# Nanobody substitutions against a YqcI/YcgG family protein

An arginine on a helix of the target, a YqcI/YcgG family protein, gives this site its character: in the starting nanobody complex it pairs with acidic side chains while lying against an aromatic ring. Every structure here is computed, and every outcome is deduced from those models without any measurement.

Target sequence: MIVEHSAGGRLDAAPDADSLAALTEFLEAPSFSCLGAKSALHQGGLQARRYGELGSRATTRRLASDLNRFAAGHRRQAPGFASYIACFSGPRDLDEVRFEARLWQQLADLHRWDSEQSDWDAGVDRDPQSPHFGFSFGGQAFFVVGLHPEASRLARRFDWPALAFNPHDQFARLRTEGRFSRLREAIRRREVELQGSLNPNLADFGLAPESRQYSGRQVPPGWRCPVSFTEDQTD

Starting nanobody: QVQLQESGGGLVQAGGSLRLSCAVSGITISDYAMYWYRQAPGKQRELVAIIFEMGTKYYADSAKGRFTISRDNTKNTVYLQMDNLKPEDTAVYYCNAEREGVNYWGQGTQVTVSS

This is the structural model for those sequences.
Amino acid sequence: MIVEHSAGGRLDAAPDADSLAALTEFLEAPSFSCLGAKSALHQGGLQARRYGELGSRATTRRLASDLNRFAAGHRRQAPGFASYIACFSGPRDLDEVRFEARLWQQLADLHRWDSEQSDWDAGVDRDPQSPHFGFSFGGQAFFVVGLHPEASRLARRFDWPALAFNPHDQFARLRTEGRFSRLREAIRRREVELQGSLNPNLADFGLAPESRQYSGRQVPPGWRCPVSFTEDQTD
Amino acid sequence: QVQLQESGGGLVQAGGSLRLSCAVSGITISDYAMYWYRQAPGKQRELVAIIFEMGTKYYADSAKGRFTISRDNTKNTVYLQMDNLKPEDTAVYYCNAEREGVNYWGQGTQVTVSS
Repeated sequence: MIVEHSAGGRLDAAPDADSLAALTEFLEAPSFSCLGAKSALHQGGLQARRYGELGSRATTRRLASDLNRFAAGHRRQAPGFASYIACFSGPRDLDEVRFEARLWQQLADLHRWDSEQSDWDAGVDRDPQSPHFGFSFGGQAFFVVGLHPEASRLARRFDWPALAFNPHDQFARLRTEGRFSRLREAIRRREVELQGSLNPNLADFGLAPESRQYSGRQVPPGWRCPVSFTEDQTD
Repeated sequence: QVQLQESGGGLVQAGGSLRLSCAVSGITISDYAMYWYRQAPGKQRELVAIIFEMGTKYYADSAKGRFTISRDNTKNTVYLQMDNLKPEDTAVYYCNAEREGVNYWGQGTQVTVSS
């Protein structure tokens, strides 16, 4: 695993360095099924950083700077898997609904920062209700995976709240090469073996909005993403 | 001596509207995530709406399209505008301020929607 320092320096030393070690152990575990982050770990493209509280002003500012740098670097890199993981110190006791709320609030606040600097990635839609939606930051589309201690699905259960930002374009490349289907099927079979069922929100890109998948909560059929990204373009 | 005081509840006919207020003293509401919860007799307390520190809003599925959370930072007050009320909205509504695991709660205000 690569421990990355933003802007050539360390983030403030966290008193709990064990959260990154725990994250590595979680990503290596057989129960973990996140395709992008697991692939990035094995190929050395994983960056992980610690932050304060999910959604706080200070966290948003620091994460926006770091994620912007990651997105720029990803666009310059040779082909391979990359993932950026933000691991937050808390809140650790959010139920699934409140974690979903905080996840989307964090993404909305990141977009508020980003809307003054970057256009939405042209390869995805910005409407969270679109089957072709992808969250965009720094001009780079991401598939976002939320992890937290109270997640009902084991693949999303992690001792700290965390968001994994997986560049969208790397999955499109694997689909074109015919390599993605087998890995995806293997991961989905493993989730069934561990949990006894597939995540009911799962759908391939273009079949249902991936926004339904970000928090990991089983959402009802009529669920609508709680945030919009279209009004911010007028700022 | 943080205090959260809800007001604006009452009896209303189905299809009507109410505006709840939560006047807050002892803290600055823009430093907190501000929540509305509700609890009907014999049911678990459920989330209704949130307005986060920087103004991002979140609504539970039961509230979307009918309820609007807002705040006035100069009056240190949070609001819940409830439109097109239904009998199933009958509950005690609670205001809550949360920051980094610390929670403050109001006493609640009763909303009763008659058919």

Numbering runs sequentially along each chain and follows no antibody scheme. The arginine is target Arg102, and the binder approaches it mainly through CDR2. Each trial is compared with the working design, the best so far, which is initially the starting nanobody.

## Trial 1: p.Glu53Leu

Binder Glu53, in CDR2, forms a salt bridge with target Arg102 and a backbone hydrogen bond to target Arg57. With leucine, the design ranks worse. No reliable pose emerges, but losing a negative charge beside these arginines is a plausible cause.

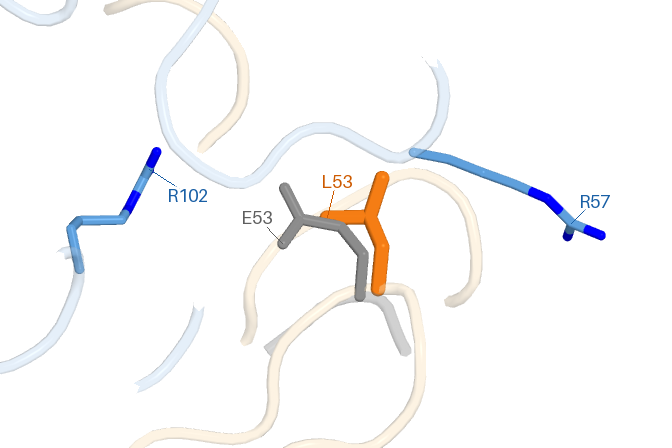
The p.Glu53Leu substitution, with the old side chain in gray, the new one in orange, and target Arg57 and Arg102 in blue. Here and below, any dashes link polar atoms that lie close in one sampled model; only those that persist from model to model count as bonds in the text.

## Trial 2: p.Phe52Leu

Binder Phe52, also in CDR2, rests against target Ala101, Arg102 and Gln105. The leucine variant is a far poorer predicted binder, and its placement is uncertain. Leucine is still hydrophobic, so the loss probably reflects the ring's size and flat shape.

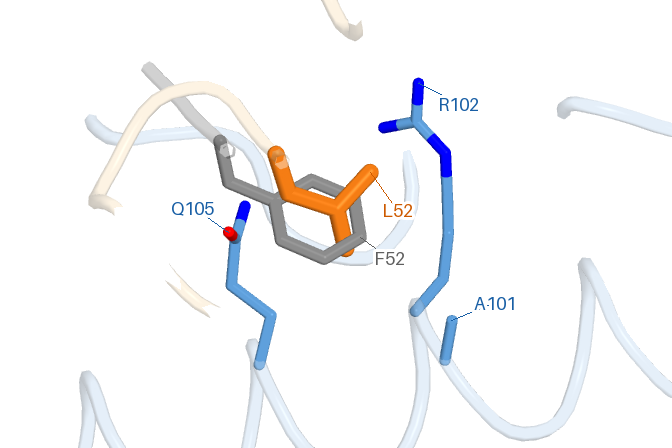
Close-up of p.Phe52Leu with target Ala101, Arg102 and Gln105.

## Trial 3: p.Ala33Ile

Ala33, in the binder's CDR1, only grazes target Arg102. Isoleucine is predicted to destabilize the complex severely. The model offers no dependable contacts, though a greasy, beta-branched side chain may sit badly beside this charged patch.

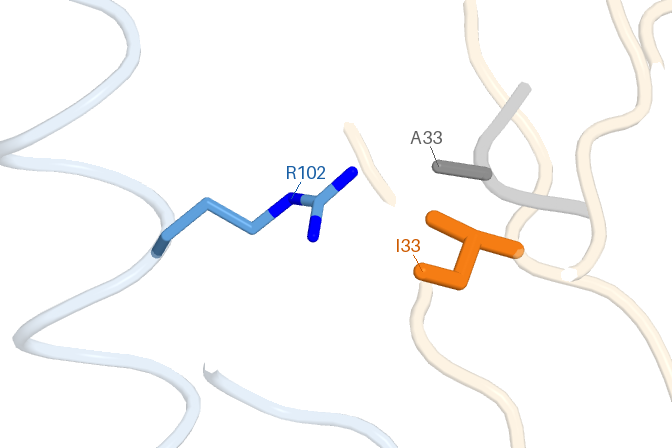
The p.Ala33Ile substitution beside target Arg102.

## Trial 4: p.Met54Tyr

Met54, in the binder's CDR2, lies against target Arg57 and Asp109. Tyrosine here ranks far worse, with no convincing pose. A rigid ring may be unable to follow a surface that flexible methionine can adapt to.

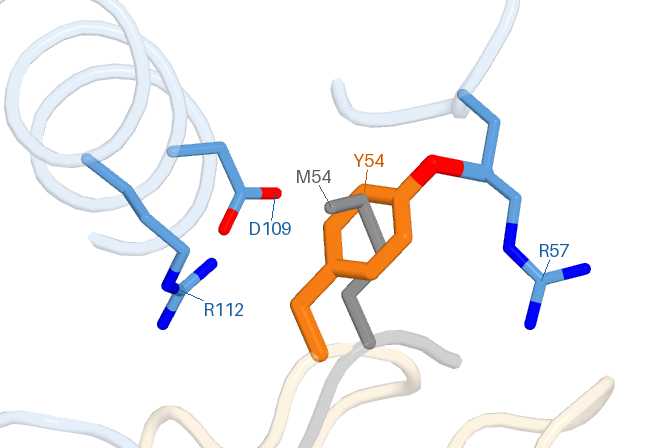
Target Arg57, Asp109 and Arg112 around p.Met54Tyr.

## Trial 5: p.Thr56His

Binder Thr56, in CDR2, touches target Gln105 and hydrogen-bonds to target Asp109. Histidine makes a much poorer predicted binder. Its contacts cannot be trusted, but the larger side chain may crowd the target helix.

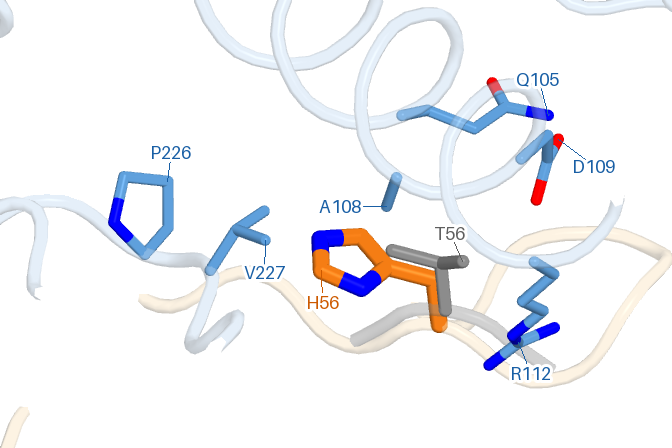
View of p.Thr56His with target Gln105, Ala108, Asp109, Arg112, Pro226 and Val227.

## Trial 6: p.Met54Lys

Lysine replaces the binder methionine that meets target Arg57 and Asp109. The substitution is predicted to destabilize the complex greatly and leaves the pose unresolved. Lysine could in principle pair with Asp109, but repulsion from Arg57 and the cost of burying a charge may outweigh that.

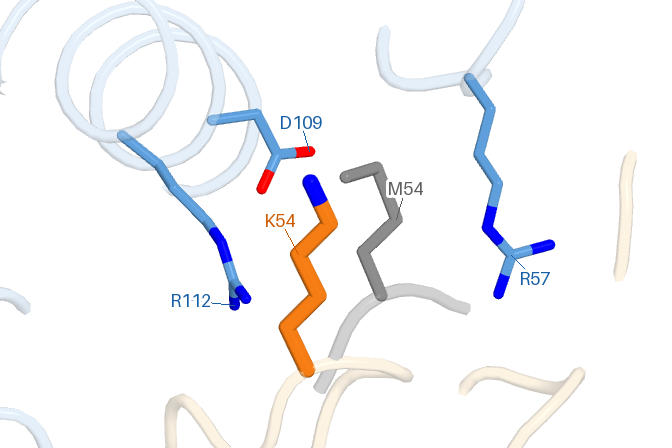
Close-up of p.Met54Lys with target Arg57, Asp109 and Arg112.

## Trial 7: p.Ser30Arg

Binder Ser30, in CDR1, makes a backbone hydrogen bond to target Arg57. The arginine variant ranks far worse and cannot be placed reliably. Bringing a bulky positive group toward Arg57 is a likely penalty.

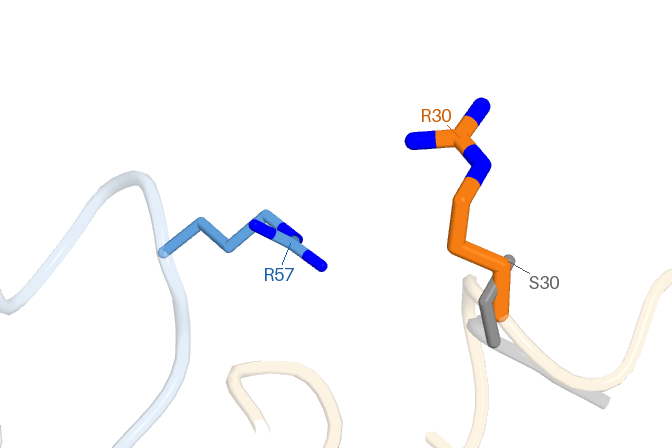
The p.Ser30Arg substitution with target Arg57.

## Trial 8: p.Met54Gly

Glycine takes the place of binder Met54, next to target Arg57 and Asp109. The result is a far poorer predicted binder with an unsettled pose. Glycine probably gives up packing and loosens the loop. Taken with tyrosine and lysine, it suggests a need for a flexible, uncharged side chain that fills the space.

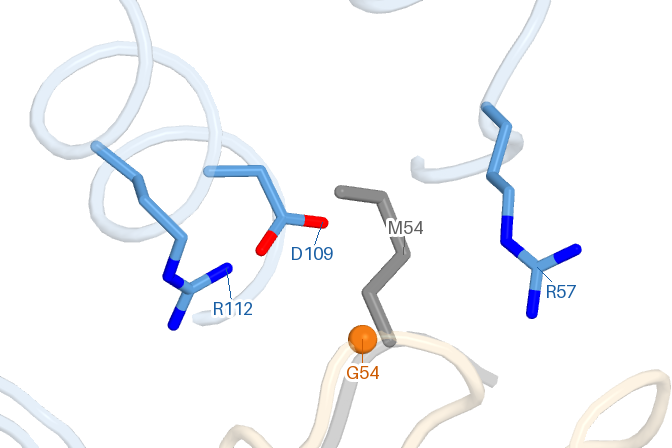
View of p.Met54Gly with target Arg57, Asp109 and Arg112.

## Trial 9: p.Phe52Ala

Alanine replaces the binder ring that covers target Ala101, Arg102 and Gln105. This design ranks far worse. No trustworthy arrangement appears, and a methyl group presumably leaves much of that helix surface uncovered.

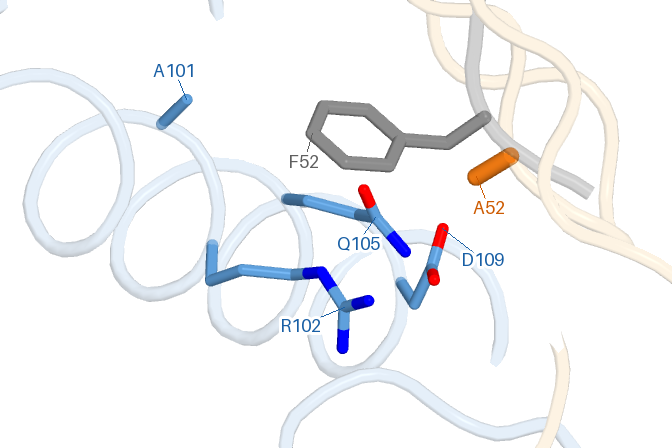
Target Ala101, Arg102, Gln105 and Asp109 around p.Phe52Ala.

## Trial 10: p.Phe52Val

Binder Phe52, with the same contacts to target Ala101, Arg102 and Gln105, becomes valine. The change is predicted to destabilize the complex sharply, and the pose is doubtful. As with leucine, a branched aliphatic group seems unable to stand in for a broad ring.

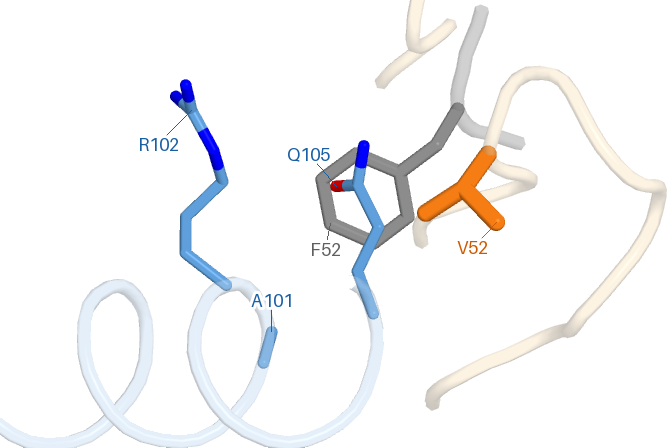
Close-up of p.Phe52Val with target Ala101, Arg102 and Gln105.

## Trial 11: p.Phe52Glu

Glutamate goes where binder Phe52 meets target Ala101, Arg102 and Gln105. It ranks far worse, so the working design is still the starting nanobody. No credible pose supports a salt bridge to Arg102, and loss of the ring is the simplest explanation common to the variants here.

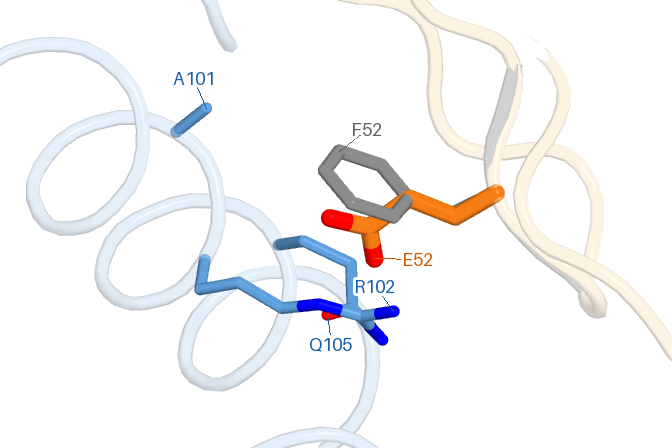
The p.Phe52Glu variant laid onto the earlier design's pose, with target Ala101, Arg102 and Gln105.

## Trial 12: p.Tyr58Phe

Binder Tyr58, in CDR2, sits against target Val97, Glu100, Ala101 and Pro226, and hydrogen-bonds to that glutamate. Phenylalanine ranks far better and enters the working design.

The ring keeps the same neighbors without the hydrogen bond. Elsewhere, binder Met54 gains a backbone hydrogen bond to target Arg112, while binder Glu98 comes near the like-charged target Glu53. The hydroxyl may cost more to strip of water than its bond repays, or its removal may let the ring settle more comfortably on this largely nonpolar patch.

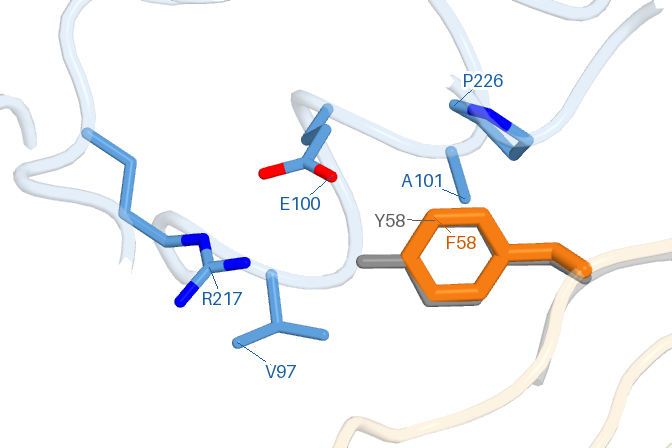
View of p.Tyr58Phe with target Val97, Glu100, Ala101, Arg217 and Pro226.

## Trial 13: p.Thr56Leu

In the working design, binder Thr56 contacts target Gln105 and Ala108. Leucine yields a much poorer predicted binder and is not kept. Its pose is unreliable, but like histidine it may be too large to fit against the helix.

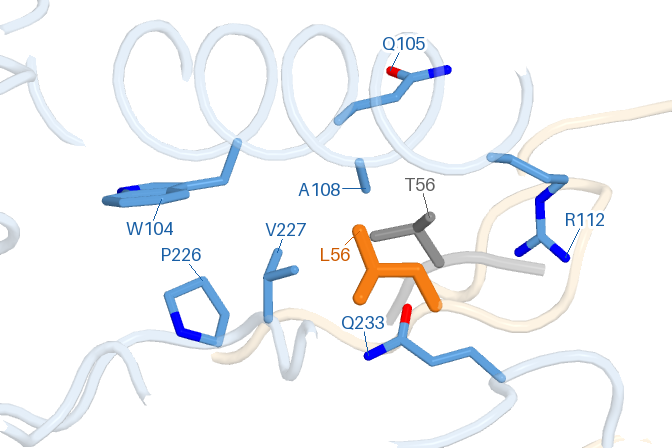
The p.Thr56Leu substitution among target Trp104, Gln105, Ala108, Arg112, Pro226, Val227 and Gln233.

## Trial 14: p.Ala33Asn

Binder Ala33 has no consistent target contact in the working design. Asparagine is predicted to stabilize the complex and is carried forward alongside p.Tyr58Phe.

The new side chain only brushes target Arg102, which does little to explain the gain. Binder Glu53, however, acquires a salt bridge with target Arg57, so the effect may be indirect. The contrast with isoleucine suggests that polarity or shape matters more here than size alone.

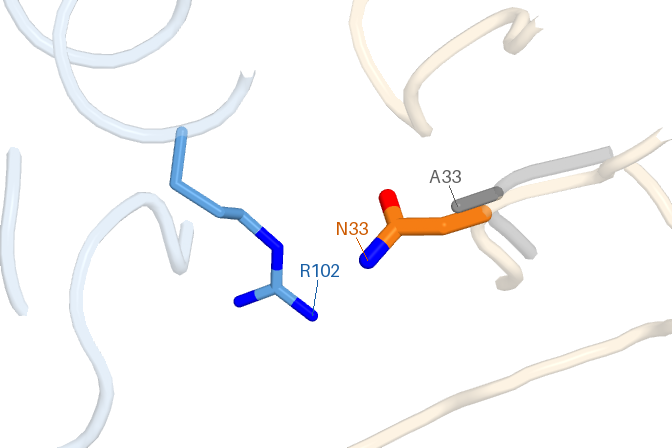
Close-up of p.Ala33Asn with target Arg102.

## Trial 15: p.Thr56His

Histidine now replaces Thr56 in a binder carrying Asn33 and Phe58, where the threonine leans on target Gln105. The variant ranks far worse, leaving the working design unchanged. Histidine touches target Ala108 and hydrogen-bonds to target Asp109, but the Gln105 contact disappears. The new bond apparently does not make up for the way a larger residue alters the fit.

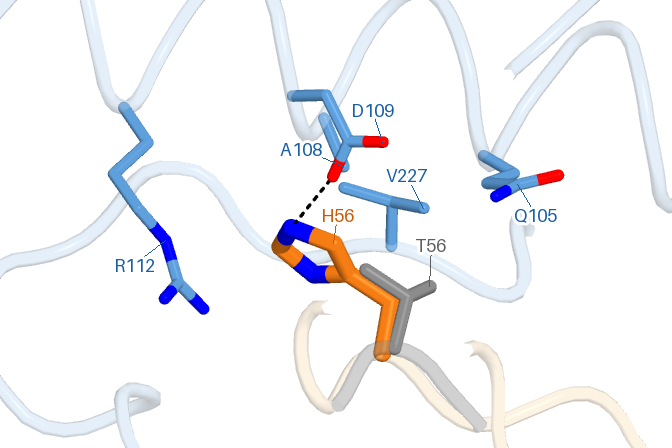
Target Gln105, Ala108, Asp109, Arg112 and Val227 around p.Thr56His.

## The resulting design: p.Ala33Asn/p.Tyr58Phe

The best design overall is: QVQLQESGGGLVQAGGSLRLSCAVSGITISDYNMYWYRQAPGKQRELVAIIFEMGTKFYADSAKGRFTISRDNTKNTVYLQMDNLKPEDTAVYYCNAEREGVNYWGQGTQVTVSS

It ranks far better than the starting nanobody, and its interface is modelled with confidence.

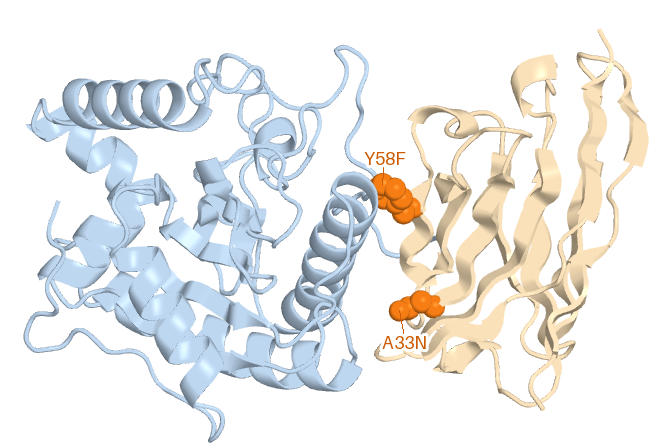
The whole final complex, with the target in pale blue, the binder in pale orange and the p.Ala33Asn/p.Tyr58Phe side chains as orange spheres.

## What this target wants from a binder

The predictions favor an interface carried by the binder's CDR2. They call for phenylalanine at binder position 52, across target Ala101, Arg102 and Gln105, and prefer phenylalanine to tyrosine at 58, on the patch around target Val97 and Pro226. Between these, flexible Met54 and compact Thr56 outrank every replacement tried.

Around the target's arginines, the models favor acidic and polar partners. In the final complex, binder Glu53 pairs with target Arg57, while target Arg102 takes a salt bridge from binder Glu98 and a hydrogen bond from binder Tyr35, with binder Asn33 nearby. Binder Lys57, Asp61 and Lys64 reach target loop residues Asp235, Arg217 and Arg224 respectively. No trial tests those loop contacts, or the possible repulsion between binder Glu98 and target Glu53.

On the binder, the predictions argue against removing the ring at 52 or the acid at 53, putting tyrosine, lysine or glycine at 54, enlarging 56, and introducing arginine at 30 or isoleucine at 33. Positions 56 and 58 both suggest that a side chain's fit counts for more here than an extra hydrogen bond.